# Antibody Fv variants against a bacterial toxin

Target, a bacterial toxin: MNTLPDTHVREASGCPSPVTIWQTLLTRLLDQHYGLTLNDTPFADERVIEQHIEAGISLCDAVNFLVEKYALVRTDQPGFSACTRSPLINSIDILRARRVTGLMTRDNYRTVNNITLGKHPEAK

Starting Fv, numbered sequentially along each chain: VH: QVQLVQSGAEVKKPGASVKVSCKAFGYTFTRSVMHWVRQAPGQGLEWVGWISLYRGKTRYAQKFQGRVTMTRDTSISTAYMELSRLRSDDTAVYYCARLVKGLKGPAEDYWGQGTMVTVSS VL: DIQMTQSPSSVSASVGDRVTIACQASQSVVDELNWYQQRPGKAPQLLIYKATNLQSGVPSRFSGSGSGTDFTLTINSLQPEDFATYYCQQPLIPPLTFGGGTKLEIK

Folding the sequences together gives this model.
Amino acid sequence: MNTLPDTHVREASGCPSPVTIWQTLLTRLLDQHYGLTLNDTPFADERVIEQHIEAGISLCDAVNFLVEKYALVRTDQPGFSACTRSPLINSIDILRARRVTGLMTRDNYRTVNNITLGKHPEAK
Amino acid sequence: QVQLVQSGAEVKKPGASVKVSCKAFGYTFTRSVMHWVRQAPGQGLEWVGWISLYRGKTRYAQKFQGRVTMTRDTSISTAYMELSRLRSDDTAVYYCARLVKGLKGPAEDYWGQGTMVTVSS
Amino acid sequence: DIQMTQSPSSVSASVGDRVTIACQASQSVVDELNWYQQRPGKAPQLLIYKATNLQSGVPSRFSGSGSGTDFTLTINSLQPEDFATYYCQQPLIPPLTFGGGTKLEIK
């Protein structure tokens, strides 16, 4: 399937913009899994988010690059004794964040899915 | 303490492939990425790509896409870069590097000694 | 891709001089900019990260400034060991591009 229709989905459907979707999900993911805010990371700057979206980088990959770059440690797995705990997030963590933030509705599901997978090329 | 040791120099003919190894000592191998950077004689540094050592996922600069393959063997703490269909302008020193920055702590910056790859007819 | 442009490509200076090297990114990298020093025959070494932070063990005569697209490395009171090639690099978004380098030569 091609990119989104010629109409701007974020404008016509009441769906948030790609940048807002990333801000919302990054805020949740960073807080939930690492105890961080956007301001602790380069993603505080909307231009950085735009650059990642334009590069076709998935949201999962963007977070995991940050995790690997800064050697982050998960803070959301207390009581686990597993010696091989992964510091990385996965697609299930993305879906949970979408659900909690209201980005899994019938009206926005497909658009948000494409944006988080890096399949939403810049309209221009 | 922390050290990246690369395989020795290689001389190759155009059209051949080369596989450079990078063995890590003195730190946990799988927590970060391994970068590969090359430098042609008398030229600047050029980023080739990286590999996530934990999951094996790679990202390559566009000019190398389709010719470079990065892998790792976590059991021996070794990363590899293979470059195929070599041409004379691939002659360069190839470095592996671990470049990790703490959000609040000092950055970690470790480079291998470099591997000279010479491609000549 | 984010292009990194360094100037000058080379500079001749004497011990004790102050030298300034510029780096310009084609798109904003915010404060995500590294400076590397490479001595002849050696691997590069990180000098400054996040535009202004000195790597451990780097003398205080080195400083970095700038944000967005325009960055500067300054070396005050050059020492003999500072004659090397300097590279800026953006580590923000792949490909993690380097500047073309600035060779600092003794005169």

All structures and effects described here are predictions from a structural model, plausible but not verified by measurement.

## Heavy-chain CDR-H2 and CDR-H3

The first variant carries heavy S52K, replacing a CDR-H2 serine that hydrogen-bonds to target Glu68. The mutation likely disfavors complex formation strongly and is dropped. The variant cannot be placed reliably on the target. Although lysine complements the charge of glutamate, its long side chain may not fit where serine makes a short hydrogen bond.

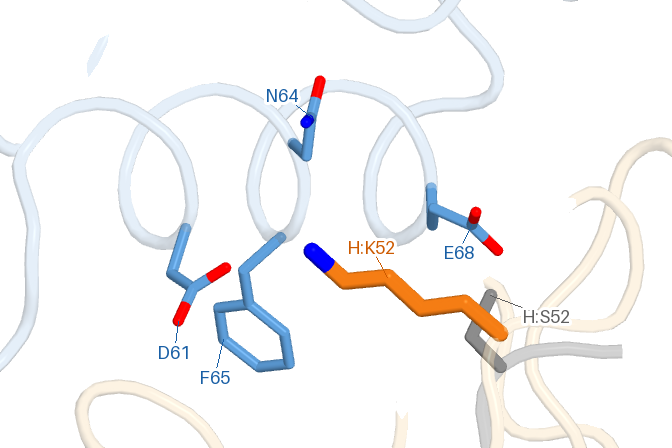
Heavy S52K, with the old side chain in gray, the new one in orange, and target Asp61, Asn64, Phe65 and Glu68 in blue. Throughout, dashed lines are the polar contacts of just the one model drawn; only those that persist from model to model count as bonds in the text.

Heavy L103M changes a CDR-H3 leucine that rests against target Leu36, Tyr70 and Leu72. The predicted affinity roughly equals that of the starting design, so leucine stays. Methionine keeps these contacts and also reaches target Thr41, suggesting that this largely hydrophobic patch accepts either nonpolar side chain.

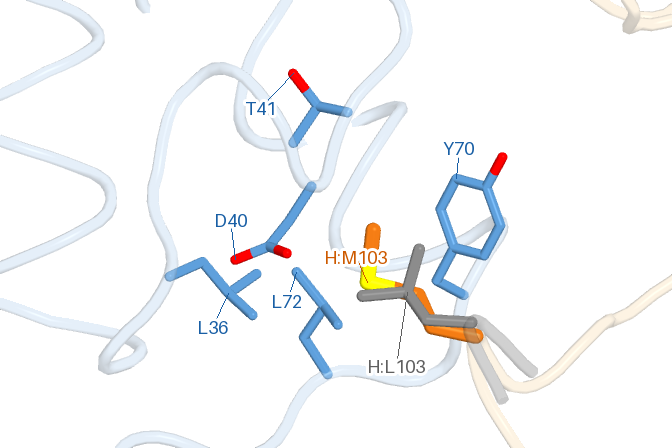
Heavy L103M beside target Leu36, Thr41, Tyr70 and Leu72.

## Light-chain CDR-L3 and CDR-L1

Light L92Y replaces a CDR-L3 leucine nestled against target Pro42 and Val48. This variant should bind less avidly than the starting design and is set aside. Its contacts are uncertain, but a rigid, hydroxyl-bearing ring may be too large for this small nonpolar surface.

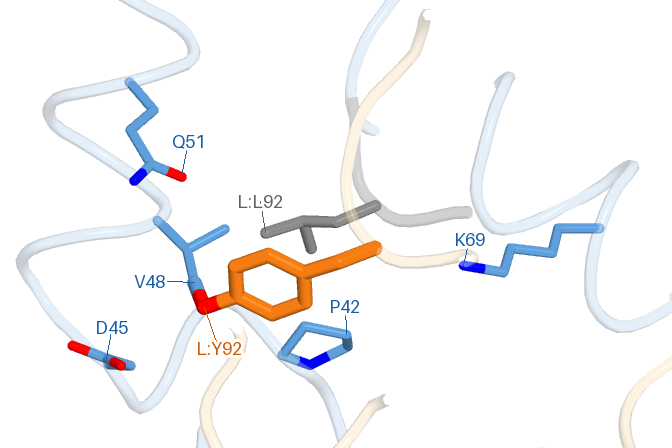
Light L92Y with target Pro42, Asp45, Val48, Gln51 and Lys69.

Light S28D alters a CDR-L1 serine that touches target Arg47 and hydrogen-bonds through its backbone to target Gln51. The mutation likely disfavors complex formation by a wide margin and is not kept. No dependable bound arrangement emerges. Aspartate might be expected to pair with the arginine, but the cost of stripping water from its charge may outweigh that attraction.

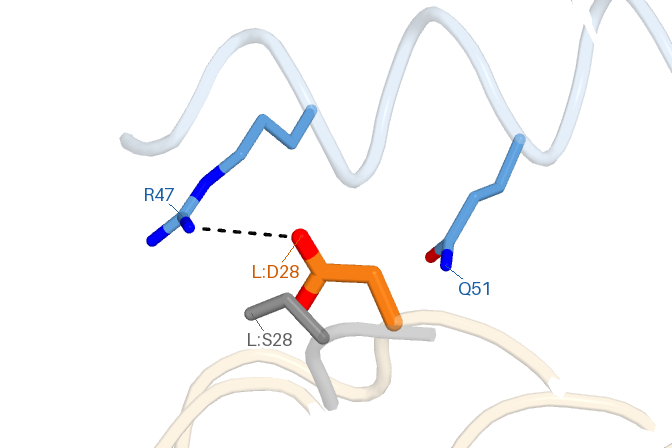
Light S28D near target Arg47 and Gln51.

## Around target Glu68 and Lys69

Heavy V33S changes a CDR-H1 valine lying against target Glu68. The predicted affinity exceeds that of the starting design, making this the best design so far. Serine only grazes the glutamate. The gain may come from removing a branched, nonpolar group that crowds a charged side chain.

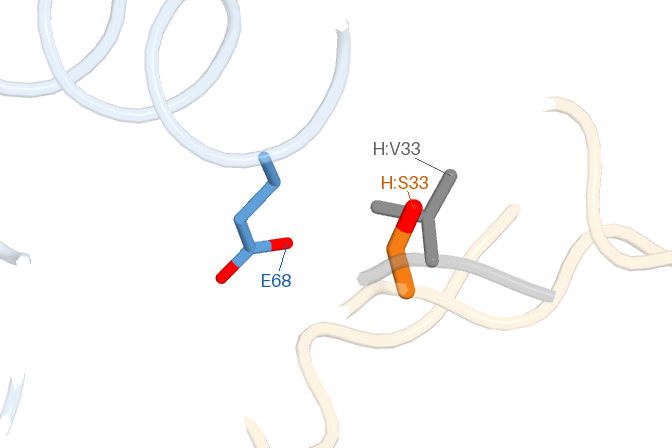
Heavy V33S beside target Glu68.

With heavy V33S carried forward, light E32D shortens a CDR-L1 glutamate that contacts target Pro42, forms a salt bridge with target Lys69 and hydrogen-bonds to target Tyr70. The variant should bind about as avidly as the best design so far, and glutamate stays. Aspartate retains only the salt bridge, which suggests that the charge pair matters most here.

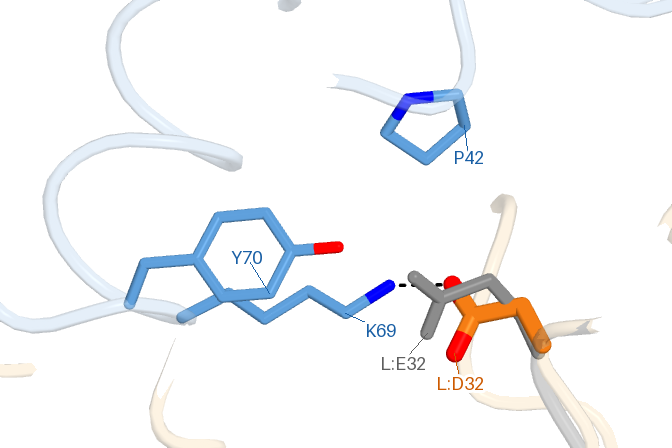
Light E32D with target Pro42, Lys69 and Tyr70.

Light L92V shortens the leucine that meets target Pro42 and Val48. It likely disfavors complex formation strongly, and leucine is retained. The model gives no trustworthy placement. Valine branches close to the backbone and may fall short of the patch; together with the tyrosine result, this points to a need for leucine's particular size and shape.

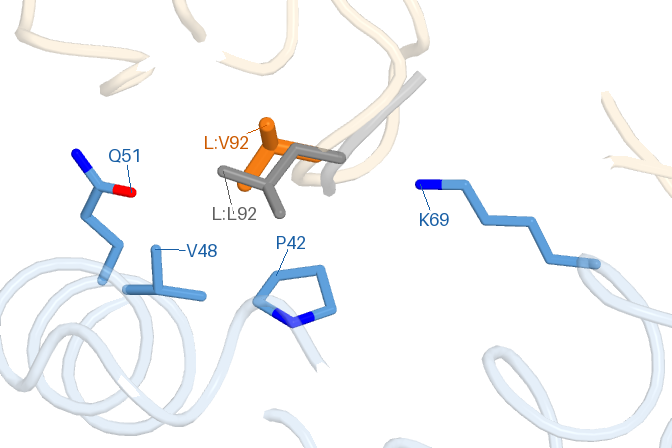
Light L92V near target Pro42, Val48, Gln51 and Lys69.

Light E32S puts serine in place of the glutamate that engages target Pro42, Lys69 and Tyr70. The predicted affinity trails far behind that of the best design so far, and the mutation is dropped. New contacts cannot be assigned reliably. Because aspartate is tolerated here, the probable cause is loss of the negative charge facing target Lys69.

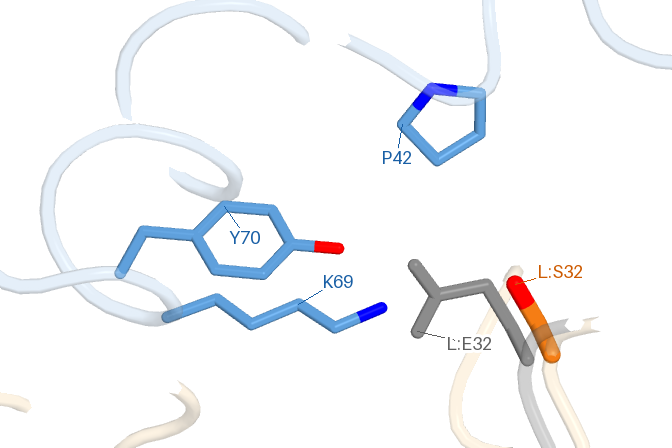
Light E32S with target Pro42, Lys69 and Tyr70.

## Along the CDR-H2 loop

Heavy S52I exchanges the serine hydrogen-bonded to target Glu68 for isoleucine. The variant should bind about as avidly as the best design so far and is not adopted. Isoleucine lies against Glu68, while heavy Ser33 gains a hydrogen bond to that glutamate, perhaps compensating for the missing hydroxyl. Heavy Lys101 and Leu103 lose contact with target Tyr70 and Leu72, respectively. The earlier lysine variant still has heavy Val33, so the two substitutions are not strictly comparable.

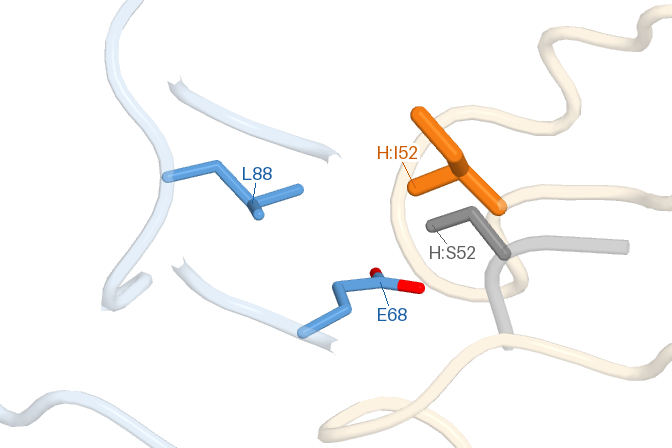
Heavy S52I beside target Glu68 and Leu88.

Heavy L53T changes a leucine that makes no lasting contact with the target. The predicted affinity approximately equals that of the best design so far, and leucine remains. Threonine does not engage the target either, which probably explains the tolerance. Heavy Lys101 again loses contact with target Tyr70 at no evident cost.

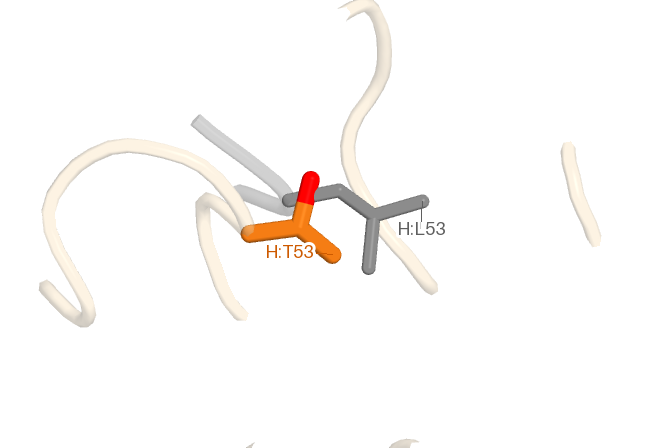
Heavy L53T, with no target residue near enough to be drawn.

Heavy K57Y replaces a lysine that lies against target Asp61 and forms a salt bridge with it. The predicted affinity trails that of the best design so far, so lysine is kept. Tyrosine merely brushes target Asn64 and Leu88. Heavy Tyr54 gains a hydrogen bond to the backbone of target Arg85 but leaves target Leu88, and light Ile93 parts from target Ile57. Loss of the salt bridge is a likely cause, though these other shifts may contribute.

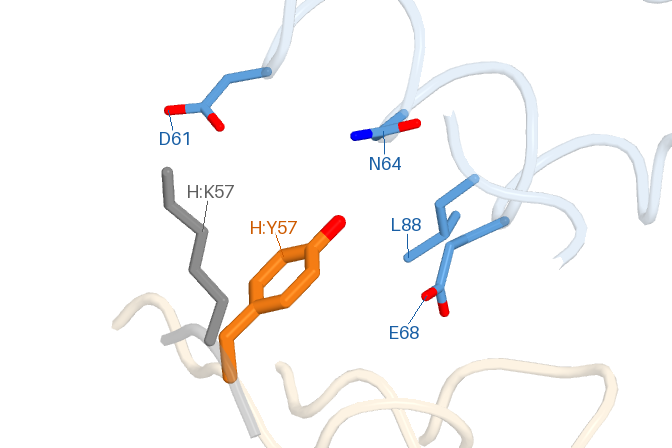
Heavy K57Y with target Asp61, Asn64, Glu68 and Leu88.

Heavy R55D reverses a charge in the same loop. The arginine forms salt bridges with target Asp61 and Glu68 in the starting design, but in the best design so far it only rests on target Leu88. The variant should bind far more avidly than that design, and the mutation is carried forward alongside heavy V33S.

Aspartate sits near the like charge of target Glu68, and heavy Ser33 gains a backbone hydrogen bond to that glutamate. Removing the bulky arginine may let the loops settle more favorably. However, neighboring acids normally repel, and the contacts do not explain so large a gain.

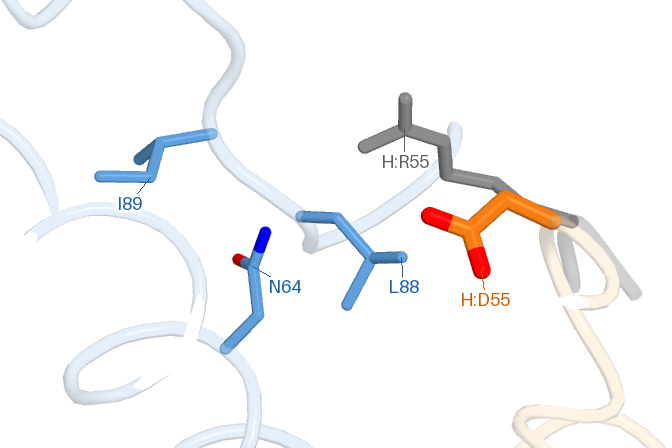
Heavy R55D near target Asn64, Leu88 and Ile89.

## CDR-L3 and CDR-H1

Light P91G replaces a CDR-L3 proline whose backbone hydrogen-bonds to target Lys69. The mutation likely favors complex formation and joins the best design so far. Glycine preserves the hydrogen bond. Heavy Trp50 and Tyr54 now close against target Glu68, while light Val30 loses contact with target Asp45. Removing the proline ring may supply the room or flexibility for a closer fit on the heavy-chain side.

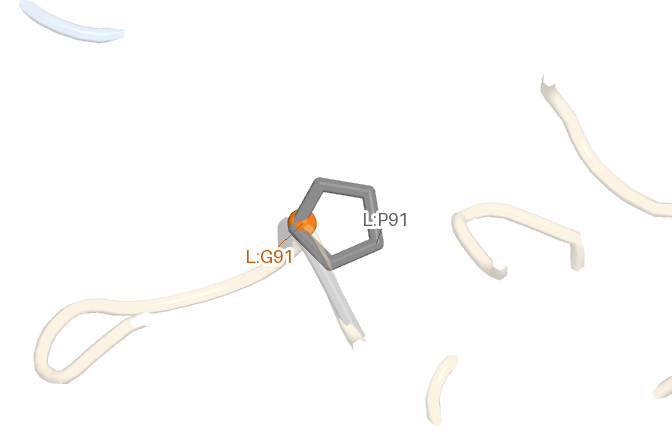
Light P91G, with no target residue near enough to be drawn.

Heavy S33T adds a methyl group to the serine that now touches target Glu68 and hydrogen-bonds to it through the backbone. The predicted affinity trails that of the best design so far, and serine stays. Threonine still touches Glu68 but loses the hydrogen bond, while heavy Val100 gains contact with target Ala71. Threonine and valine both branch next to the backbone and both fare worse than serine, so small size probably matters more than the hydroxyl alone.

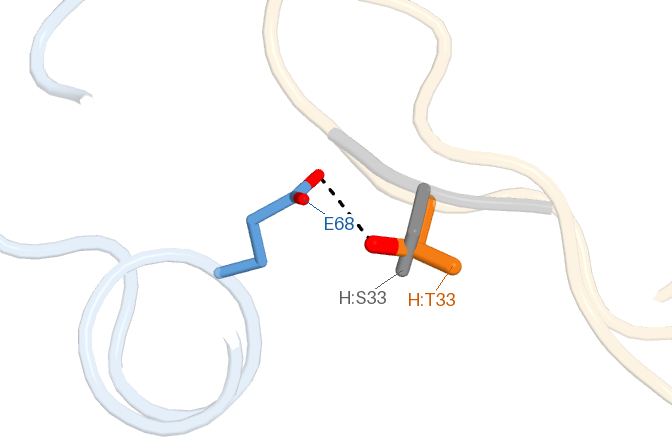
Heavy S33T beside target Glu68.

## The whole interface

The best design overall combines heavy V33S, heavy R55D and light P91G. It is predicted to bind far better than the starting design, and its interface is modelled with confidence.

Final sequence: VH: QVQLVQSGAEVKKPGASVKVSCKAFGYTFTRSSMHWVRQAPGQGLEWVGWISLYDGKTRYAQKFQGRVTMTRDTSISTAYMELSRLRSDDTAVYYCARLVKGLKGPAEDYWGQGTMVTVSS VL: DIQMTQSPSSVSASVGDRVTIACQASQSVVDELNWYQQRPGKAPQLLIYKATNLQSGVPSRFSGSGSGTDFTLTINSLQPEDFATYYCQQGLIPPLTFGGGTKLEIK

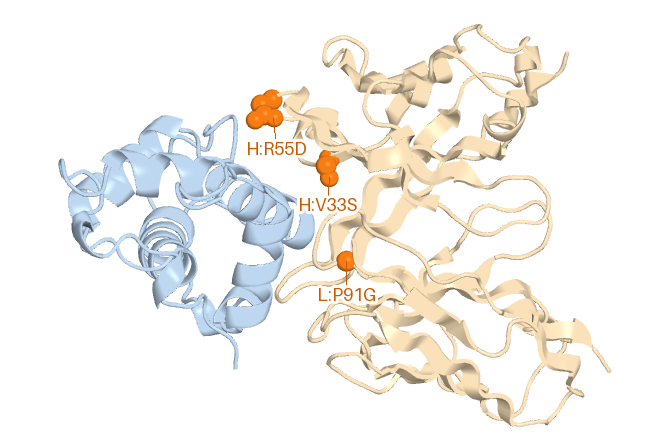
The final complex, with the target in pale blue, the binder in pale orange and side chains that differ from the start as orange spheres.

The predictions favor a binder organized around target Glu68 and Lys69. Glu68 is best served by a small, unbranched residue at heavy 33, with heavy Trp50 and Tyr54 alongside and serine or isoleucine at heavy 52. Lys69 calls for an acid at light 32 and makes hydrogen bonds with the backbones of heavy Lys101 and light 91, where glycine is preferred to proline. In CDR-H2, the model favors lysine at heavy 57, opposite target Asp61, and aspartate over arginine at heavy 55.

The nonpolar patches favor leucine at light 92, against target Pro42 and Val48, and leucine or methionine at heavy 103, against target Leu36, Tyr70 and Leu72. The predictions argue against valine or threonine at heavy 33, lysine at heavy 52, aspartate at light 28, tyrosine or valine at light 92, and giving up the salt bridge at light 32 or heavy 57.